# Substitutions in a minibinder against a CobE/GbiG domain protein

The target is a CobE/GbiG C-terminal domain-containing protein from Pseudomonadota, possibly a single domain of it. The site is a strand and its flanking helices, a hydrophobic patch rimmed by charges.

Target: MASGDAGFTMGFLKALGWRMIAIGIGGNSLANERDFLDAIESARRELEGGDTVATLATASFAPRAEAAAKEAAVSYRPLMLIALRERSGDCVTRSERSLSLYGINSIAEAAALFAAGPGSQLVMPRRIIGNITVAAARSVDAGRRPK

Starting 89-residue minibinder: MYKEIKKILEKILKIIQSLIKMAKKNKLKDKKLNGDLKEVEAFIKNSIKRAEEGDKKSEAAMIQNIPDLMWAIWKLFKKIKKLIKEQKQ

Computed backbone of the complex, before any changes:
């Protein structure tokens, strides 16, 4: 098999094993829907991707994040606190607000990591964009997230 | 299709409610456990409400949430069993 065929085959196998990108998001009480939309679109431009937007379902900002994801035509994934707790220890940054309110190192990072599945890795650590925090994680297995 | 999703969610709701009853019957005082049980129940109830709205676009979102719910229930069940065992020792 020629060298170009091997390169195409590896590219094809990576495409079959797609590593999805999950965007985790959070915001303070001042964050409006437009702030979330701008942050989602900014993150997606930088990542050249972003298959889903995830956050804590019970957070007061969650309805605004959901509306923004819908406007951006990005899948929205509400997560339970028990899910965020599963990945909190894998966060690389710490948010005092997240820790104080929820006992989670970073809502944005934990949401991204959980939504991207077991073994996922951050590709965008928590960033602050105005009133919004955003992070992203990439899966190890495309299209499947076995917990 | 939304009727089937609602039926699945209602079965899942009965499961979490059974876990809540199990924790209560055994007087488990773990605040995190009890908070998590309530959060999962509320999440399911909200999902059922959205399924009753009958929007076909909402169906895909509901289906995406079901594995997360089953995972959460499994973790909570294991924690309840562990705490019951620890209480009796």
């Amino acid at each position: 098999m020629a060298s170009g065929d091997a390169g195409f085959t590896m590219g094809f196998l990576k495409a079959l094993g797609w590593r999805m990108i999950a965007i985790g998001i959070g915001g303070n009480s001042l964050a409006n829907e437009r702030d979330f939309l701008d942050a989602i679109e900014s993150a997606r431009r930088e990542l050249e991707g972003g298959d889903t937007v995830a956050t804590l379902a019970t957070a007061s900002f969650a309805p605004r994040a959901e509306a923004a994801a819908k406007e951006a035509a990005v899948s929205y994934r509400p997560l339970m606190l028990i899910a965020l707790r599963e990945r909190s220890g894998d966060c690389v940054t710490r948010s005092e607000r997240s820790l104080s309110l929820y006992g989670i190192n970073s809502i944005a990072e934990a949401a991204a990591l959980f939504a991207a599945g077991p073994g996922s890795q951050l590709v965008m650590p928590r960033r602050i964009i105005g009133n919004i925090t955003v992070a992203a994680a990439r899966s190890v297995d495309a299209g499947r997230r076995p917990k | 299709m939304y009727k089937e999703i609602k039926k699945i969610l209602e079965k899942i709701l009965k499961i979490i409610q059974s876990l809540i009853k199990m924790a209560k019957k055994n007087k488990l005082k773990d605040k995190k456990l009890n908070g998590d049980l309530k959060e999962v129940e509320a999440f399911i109830k909200n999902s059922i409400k959205r399924a009753e709205e009958g929007d076909k676009k909402s169906e895909a979102a509901m289906i995406q949430n079901i594995p997360d719910l089953m995972w959460a229930i499994w973790k909570l069940f294991k924690k309840i069993k562990k705490l019951i065992k620890e209480q009796k020792q």

All structures and binding effects here are computed, not measured.

Binder helices 2 and 3 form the interface. Their Val40, Phe43 and Leu69 surround target Met80, while Trp71 lies against target Ile82, Ala83, Glu86 and Phe114. Binder Asp36, Arg50, Asp68 and Lys75 form salt bridges with target Arg85, Glu66, Arg77 and Glu86, respectively. Each mutant is built on and compared with the baseline, the best design so far.

## Arg50Lys

Arg50Lys is predicted to be neutral, so the baseline stays. Lysine preserves the salt bridge from helix 2 to target Glu66, suggesting that either long, positive side chain serves.

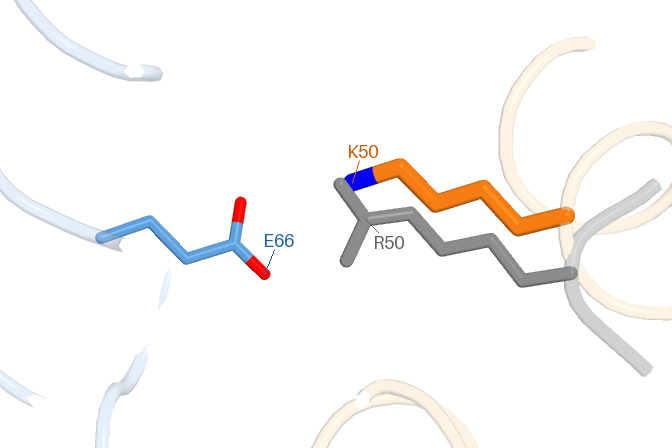
Arg50Lys beside target Glu66, with the old side chain gray, the new one orange and target residues blue. Each close-up shows one of several predicted models, with close polar atoms joined by dashes; the text counts only contacts that most of the models share.

## Ala61Asp

With Ala61Asp, computed binding goes up, and this becomes the baseline. Alanine on helix 3 has no lasting contact, whereas aspartate hydrogen-bonds to target Ser75 and rests against Tyr76. Binder Asn65 also meets target Pro78. A polar attachment at the start of the target strand probably explains the gain.

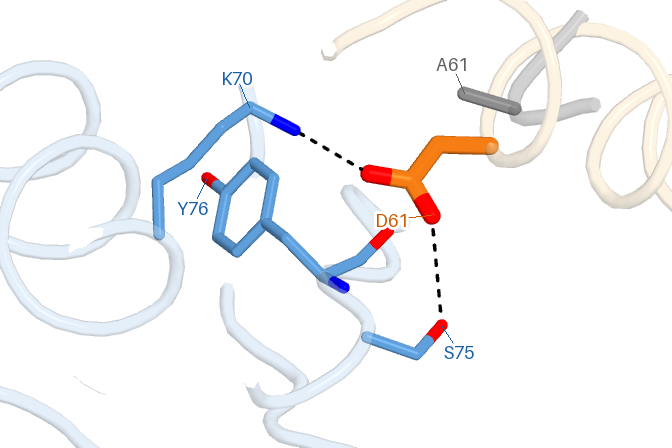
Ala61Asp with target Lys70, Ser75 and Tyr76.

## Asp68Tyr + Ala72His

Asp68Tyr + Ala72His is predicted to be strongly deleterious and is dropped. In the baseline, Asp68 pairs with target Arg77 and Ala72 touches target Met80. The mutant cannot be placed reliably, so lost charge and crowding are only plausible explanations.

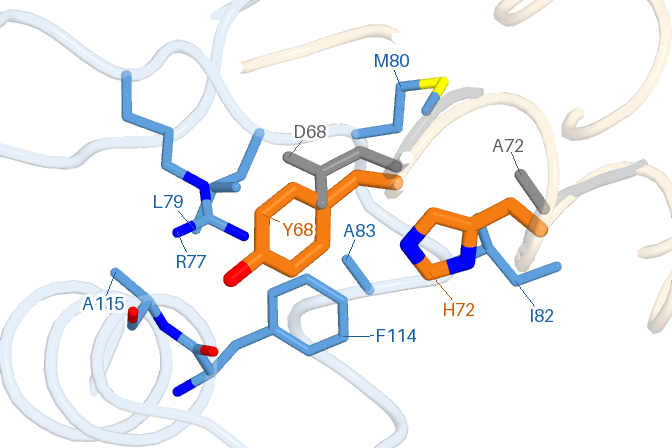
Asp68Tyr + Ala72His laid onto the earlier pose, near target Arg77, Met80 and Phe114.

## Phe43Trp + Arg50Pro

Phe43Trp + Arg50Pro is predicted to bind more weakly and is set aside. Tryptophan keeps the contacts with target Ala57, Pro78 and Met80 and adds Leu79. Proline, however, gives up the bridge to target Glu66 and may distort helix 2, while binder Asp61 loses its contacts. Neither substitution can be blamed alone.

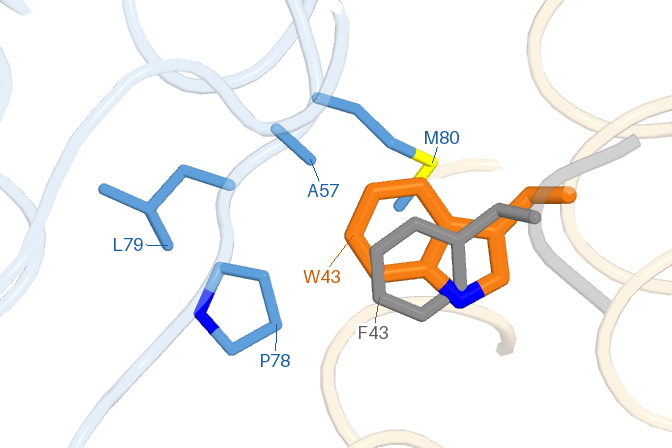
Phe43Trp with target Ala57, Pro78, Leu79 and Met80.

## Gln64Arg

Gln64Arg leaves computed binding about level and is not kept. Arginine only grazes target Ser75, and the hydrogen bonds to that serine from binder Gln64 and Asp61 disappear. They seem dispensable.

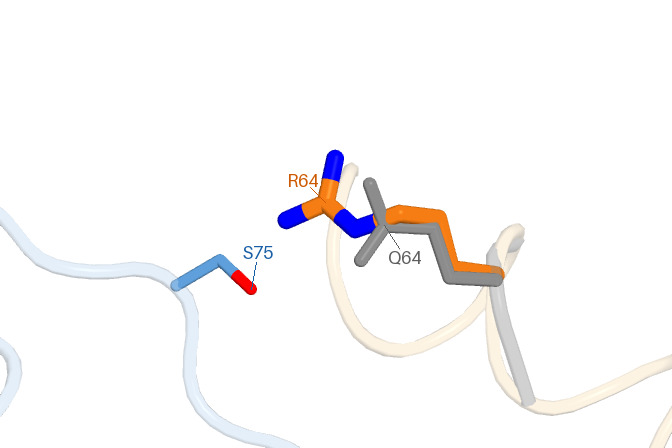
Gln64Arg beside target Ser75.

## Lys32Glu + Lys57Arg

Lys32Glu + Lys57Arg is computed to be favorable, and both carry forward. On helix 2, glutamate replaces a like charge beside target Arg85 with a salt bridge. In the binder loop, Arg57 touches target Lys70 less than lysine does. The charge reversal is the likelier cause, though it is not tested alone.

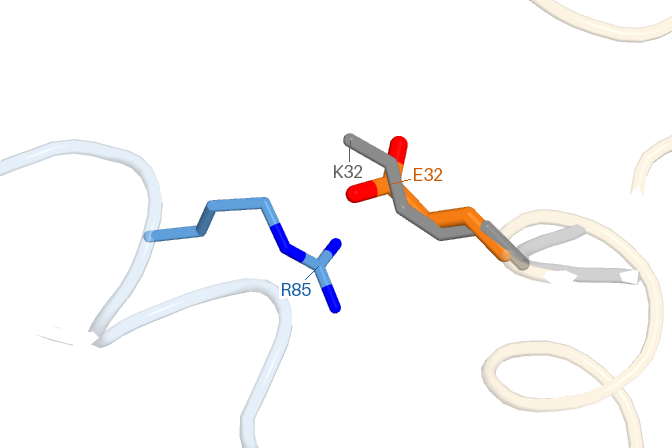
Lys32Glu beside target Arg85.

## Arg57Leu + Asp68Leu

Computed binding goes down with Arg57Leu + Asp68Leu, and the baseline holds. Leu57 loses a faint contact with target Lys70. Leu68 trades the bridge to target Arg77 for packing against Phe114, and binder Asp61 loses a hydrogen bond to the target Tyr76 backbone. The hydrophobic contact apparently cannot repay the polar losses.

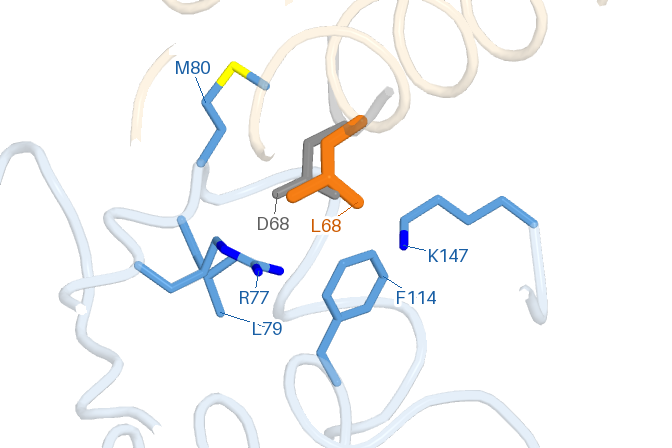
Asp68Leu with target Arg77, Leu79, Met80 and Phe114.

## Trp71Phe

Trp71Phe is computed to be unfavorable, so tryptophan stays. The smaller ring still reaches target Glu86 and Phe114 but leaves Ile82 and Ala83. This patch seems to need the full breadth of the indole.

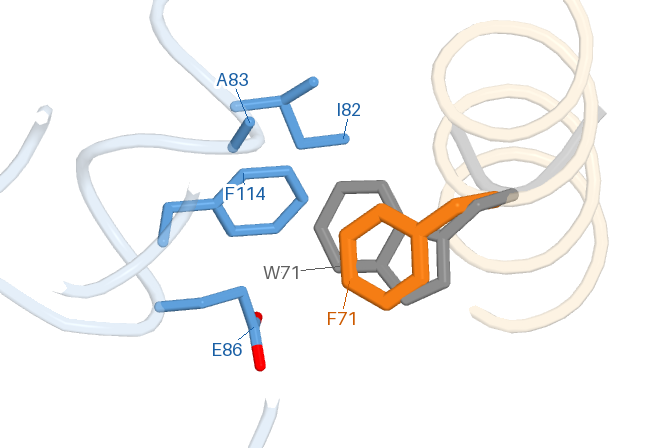
Trp71Phe with target Ile82, Ala83, Glu86 and Phe114.

## Asp36Asn + Asp68Leu

Asp36Asn + Asp68Leu is predicted to bind far more weakly and is discarded. Asn36 touches target Ile82 but reduces the Arg85 salt bridge to a hydrogen bond. Leu68 abandons target Arg77 for Leu16, Met80 and Phe114. Helix 3 also picks up target Phe12 and Ala15 while releasing Ser75 and Tyr76, as though it shifts without its charged anchors.

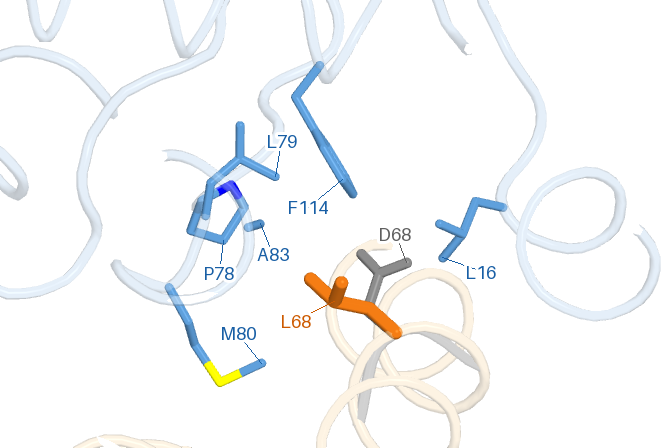
Asp68Leu near target Leu16, Met80 and Phe114, with the old binder laid onto the new pose.

## Met1Ser + Arg57Met

Met1Ser + Arg57Met is predicted to be beneficial and becomes the baseline. Binder residue 1 has no stable contact in either form, and residue 57 only brushes target Lys70 before and after. The contacts do not explain the gain, although removing a positive charge near that lysine might help.

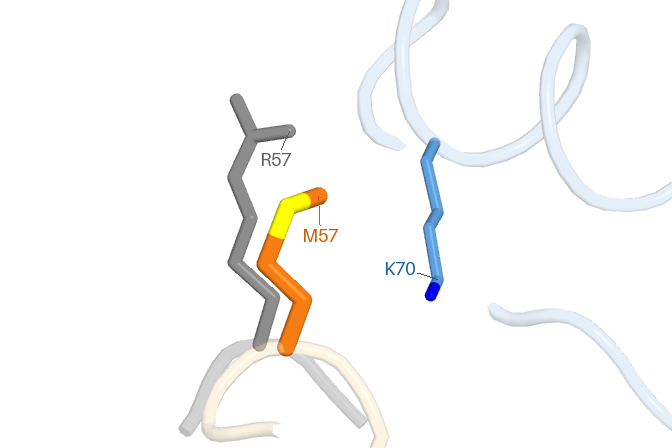
Arg57Met beside target Lys70.

## Phe43Lys + Arg50Pro

With Phe43Lys + Arg50Pro, computed binding goes down sharply, and neither is kept. The packing against target Ala57, Pro78 and Met80 vanishes along with the Glu66 bridge, and the binder sits differently. The same proline costs less alongside Trp43, on an earlier baseline, which suggests that a charge suits this hydrophobic patch poorly.

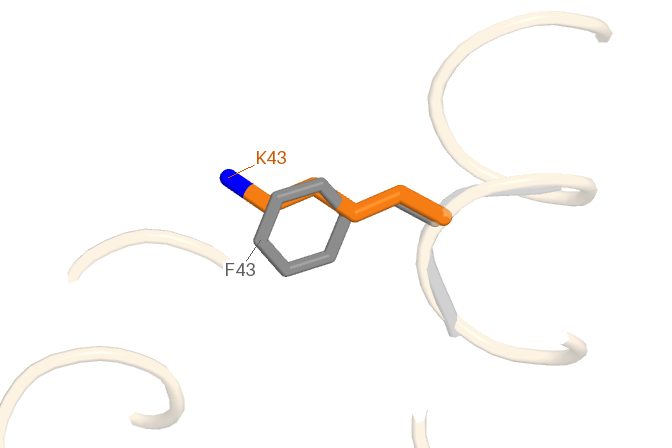
Phe43Lys with the old binder laid onto the new pose and no target residue close enough to draw.

## Ile12Leu + Lys81Met

Ile12Leu + Lys81Met is predicted to be neutral and is not adopted. These binder positions, on helices 1 and 3, do not engage the target in either form. A new contact between binder Asp36 and target Ile82 brings no evident benefit.

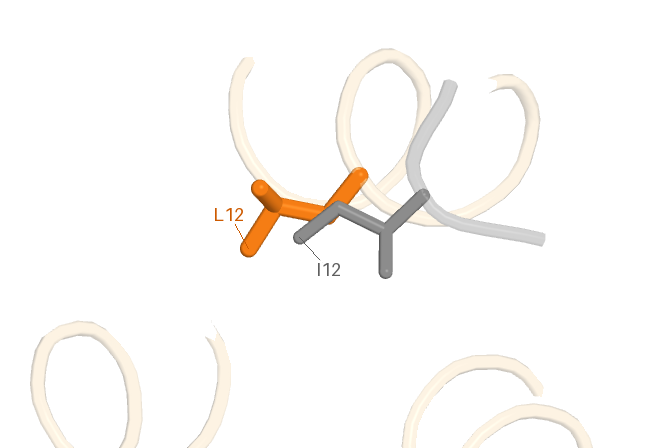
Ile12Leu, with no target residue close enough to draw.

## Arg50His + Asp68Lys

Arg50His + Asp68Lys is computed to be highly unfavorable, leaving the baseline unchanged. Histidine loses the bridge to target Glu66, and lysine rests against target Phe114 instead of pairing with Arg77. A positive charge near that arginine probably compounds the loss.

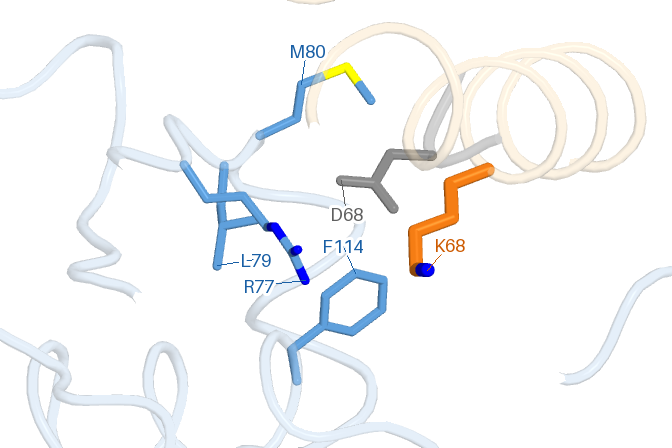
Asp68Lys with target Arg77, Leu79, Met80 and Phe114.

## Glu32Gln + Phe43Leu

Glu32Gln + Phe43Leu is predicted to be deleterious and is dropped. Glutamine still lies against target Arg85 but cannot form the salt bridge. Leucine retains target Ala57 and Met80 but misses Pro78. The lost charge, the lost ring or both could be responsible.

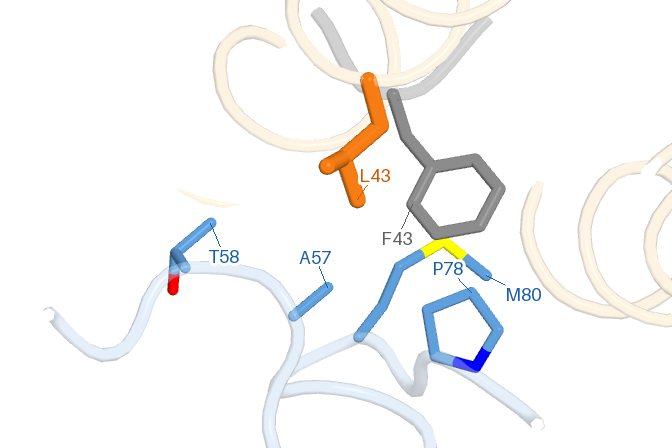
Phe43Leu with target Ala57, Thr58, Pro78 and Met80.

## Met57Gln + Asp61Val

For Met57Gln + Asp61Val, computed binding goes down, so the baseline stands. Glutamine skims target Lys70 much as methionine does. Valine touches target Pro78 but cannot make aspartate's hydrogen bonds to Ser75 and the Tyr76 backbone, which is the more likely cost.

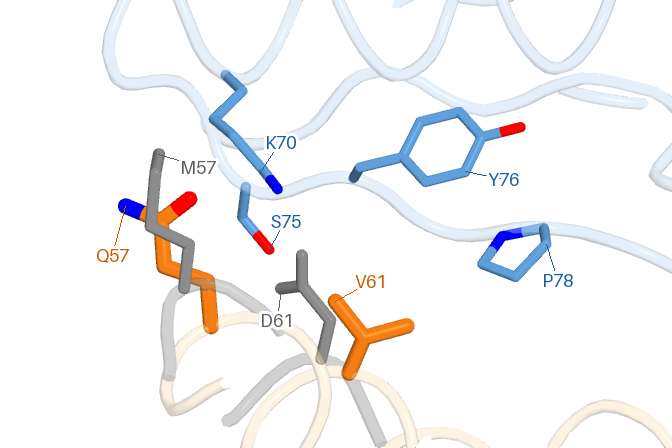
Met57Gln + Asp61Val with target Lys70, Ser75, Tyr76 and Pro78.

## Trp71Glu

Trp71Glu is predicted to bind much more weakly and is rejected. Glutamate keeps none of the packing against target Ile82, Ala83, Glu86 and Phe114, and Glu86 may repel it. Taken with phenylalanine, this suggests that the penalty grows as aromatic surface is removed.

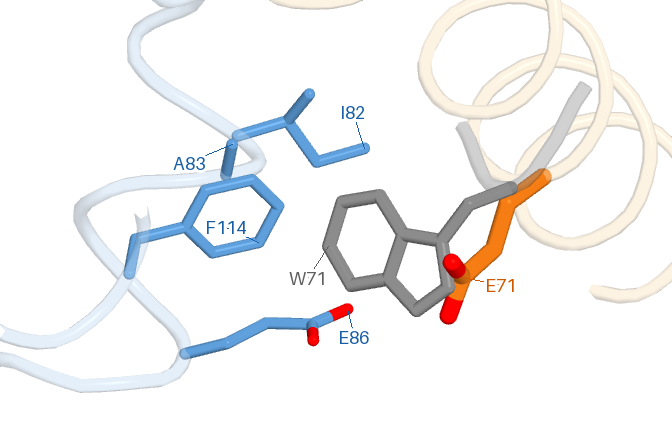
Trp71Glu with target Ile82, Ala83, Glu86 and Phe114.

## Met62Leu + Leu69Ala

Met62Leu + Leu69Ala is predicted to bind more tightly and becomes the baseline. Binder residue 62 has no persistent contact either way, and Ala69 largely withdraws from target Met80. Meanwhile, binder Ala72 settles against Met80, and binder Asp55 gains a backbone hydrogen bond to target Lys70. Binder Phe43 and Asn65 release target Ala57 and Pro78, respectively. A smaller side chain may let helix 3 seat differently, but the substitutions are not tested separately.

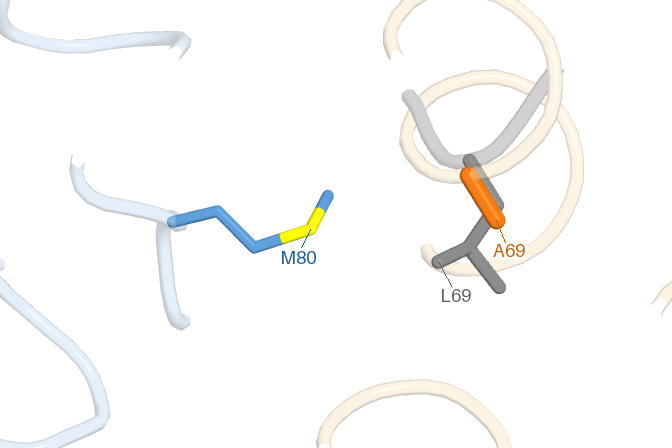
Leu69Ala beside target Met80.

## Asp61Glu + Asn65Gln

Computed binding is essentially unchanged by Asp61Glu + Asn65Gln, which is not retained. Glutamate loses target Ser75 but keeps the hydrogen bond to the Tyr76 backbone, hinting that this bond matters more. Binder residue 65 remains at the fringe of target Pro78, and binder Lys56 adds a backbone hydrogen bond to target Lys70.

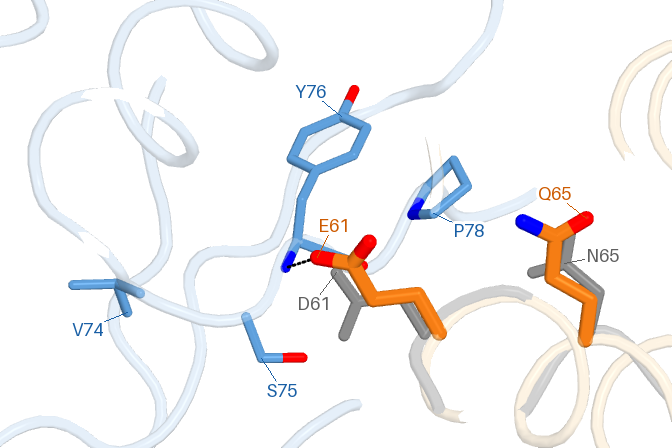
Asp61Glu + Asn65Gln with target Val74, Ser75, Tyr76 and Pro78.

## Glu39Val + Asp61Ala

Glu39Val + Asp61Ala is computed to be unfavorable and is not kept. Valine still meets target Met80 but loses Leu81, including the hydrogen bond to its backbone. Alanine gives up the bonds to target Ser75 and Tyr76, and binder Asp55 releases target Lys70. Undoing Ala61Asp probably accounts for at least part of the decline.

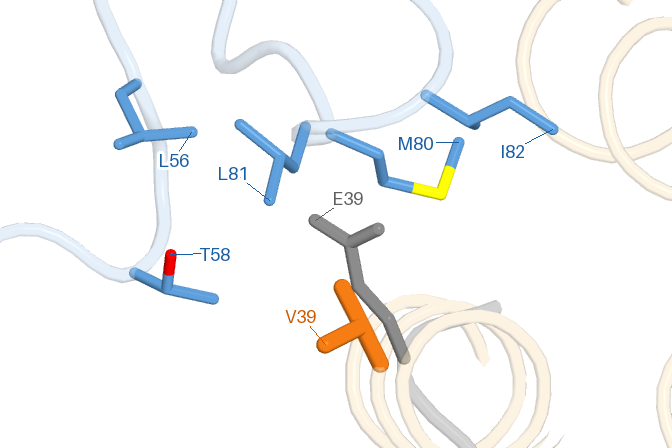
Glu39Val with target Thr58, Met80, Leu81 and Ile82.

## What the target wants from a binder

The best design in the series carries Met1Ser + Lys32Glu + Lys57Met + Ala61Asp + Met62Leu + Leu69Ala. It has a confidently modelled interface and is predicted to bind far more tightly than the start.

Final sequence: SYKEIKKILEKILKIIQSLIKMAKKNKLKDKELNGDLKEVEAFIKNSIKRAEEGDKMSEADLIQNIPDAMWAIWKLFKKIKKLIKEQKQ

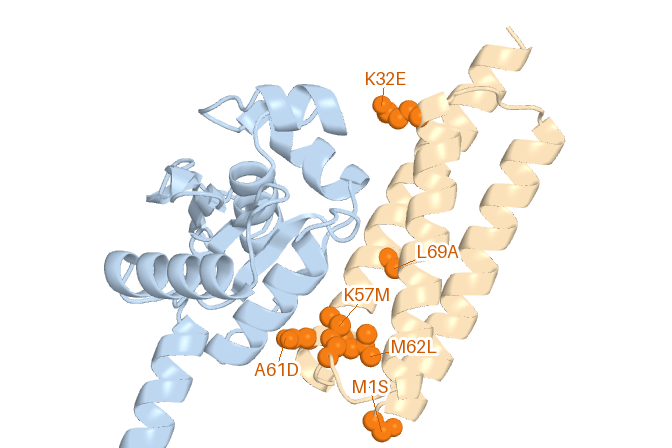
The final complex, with the target pale blue, the binder pale orange and side chains that differ from the start as orange spheres.

The predictions favor an aromatic center: binder Phe43 over target Pro78 and Met80, and binder Trp71 across target Ile82, Ala83, Glu86 and Phe114. Beside target Met80, the best design has small alanines at 69 and 72, though the evidence for them comes from paired substitutions.

Around that center, they favor complementary charges: binder acids at 32 and 36 for target Arg85, aspartate at 68 for target Arg77, and arginine or lysine at 50 for target Glu66. Either acid at binder 61 can hydrogen-bond to the target Tyr76 backbone. Binder Glu39 holds the target Leu81 backbone but is never varied alone, and the bridge from binder Lys75 to target Glu86 is untested.

The predictions argue against shrinking Trp71 or making it acidic. From paired substitutions, they also disfavor replacing the ring at binder 43 with leucine or lysine, putting proline or histidine at 50, and removing the acids at 32, 36, 39, 61 or 68.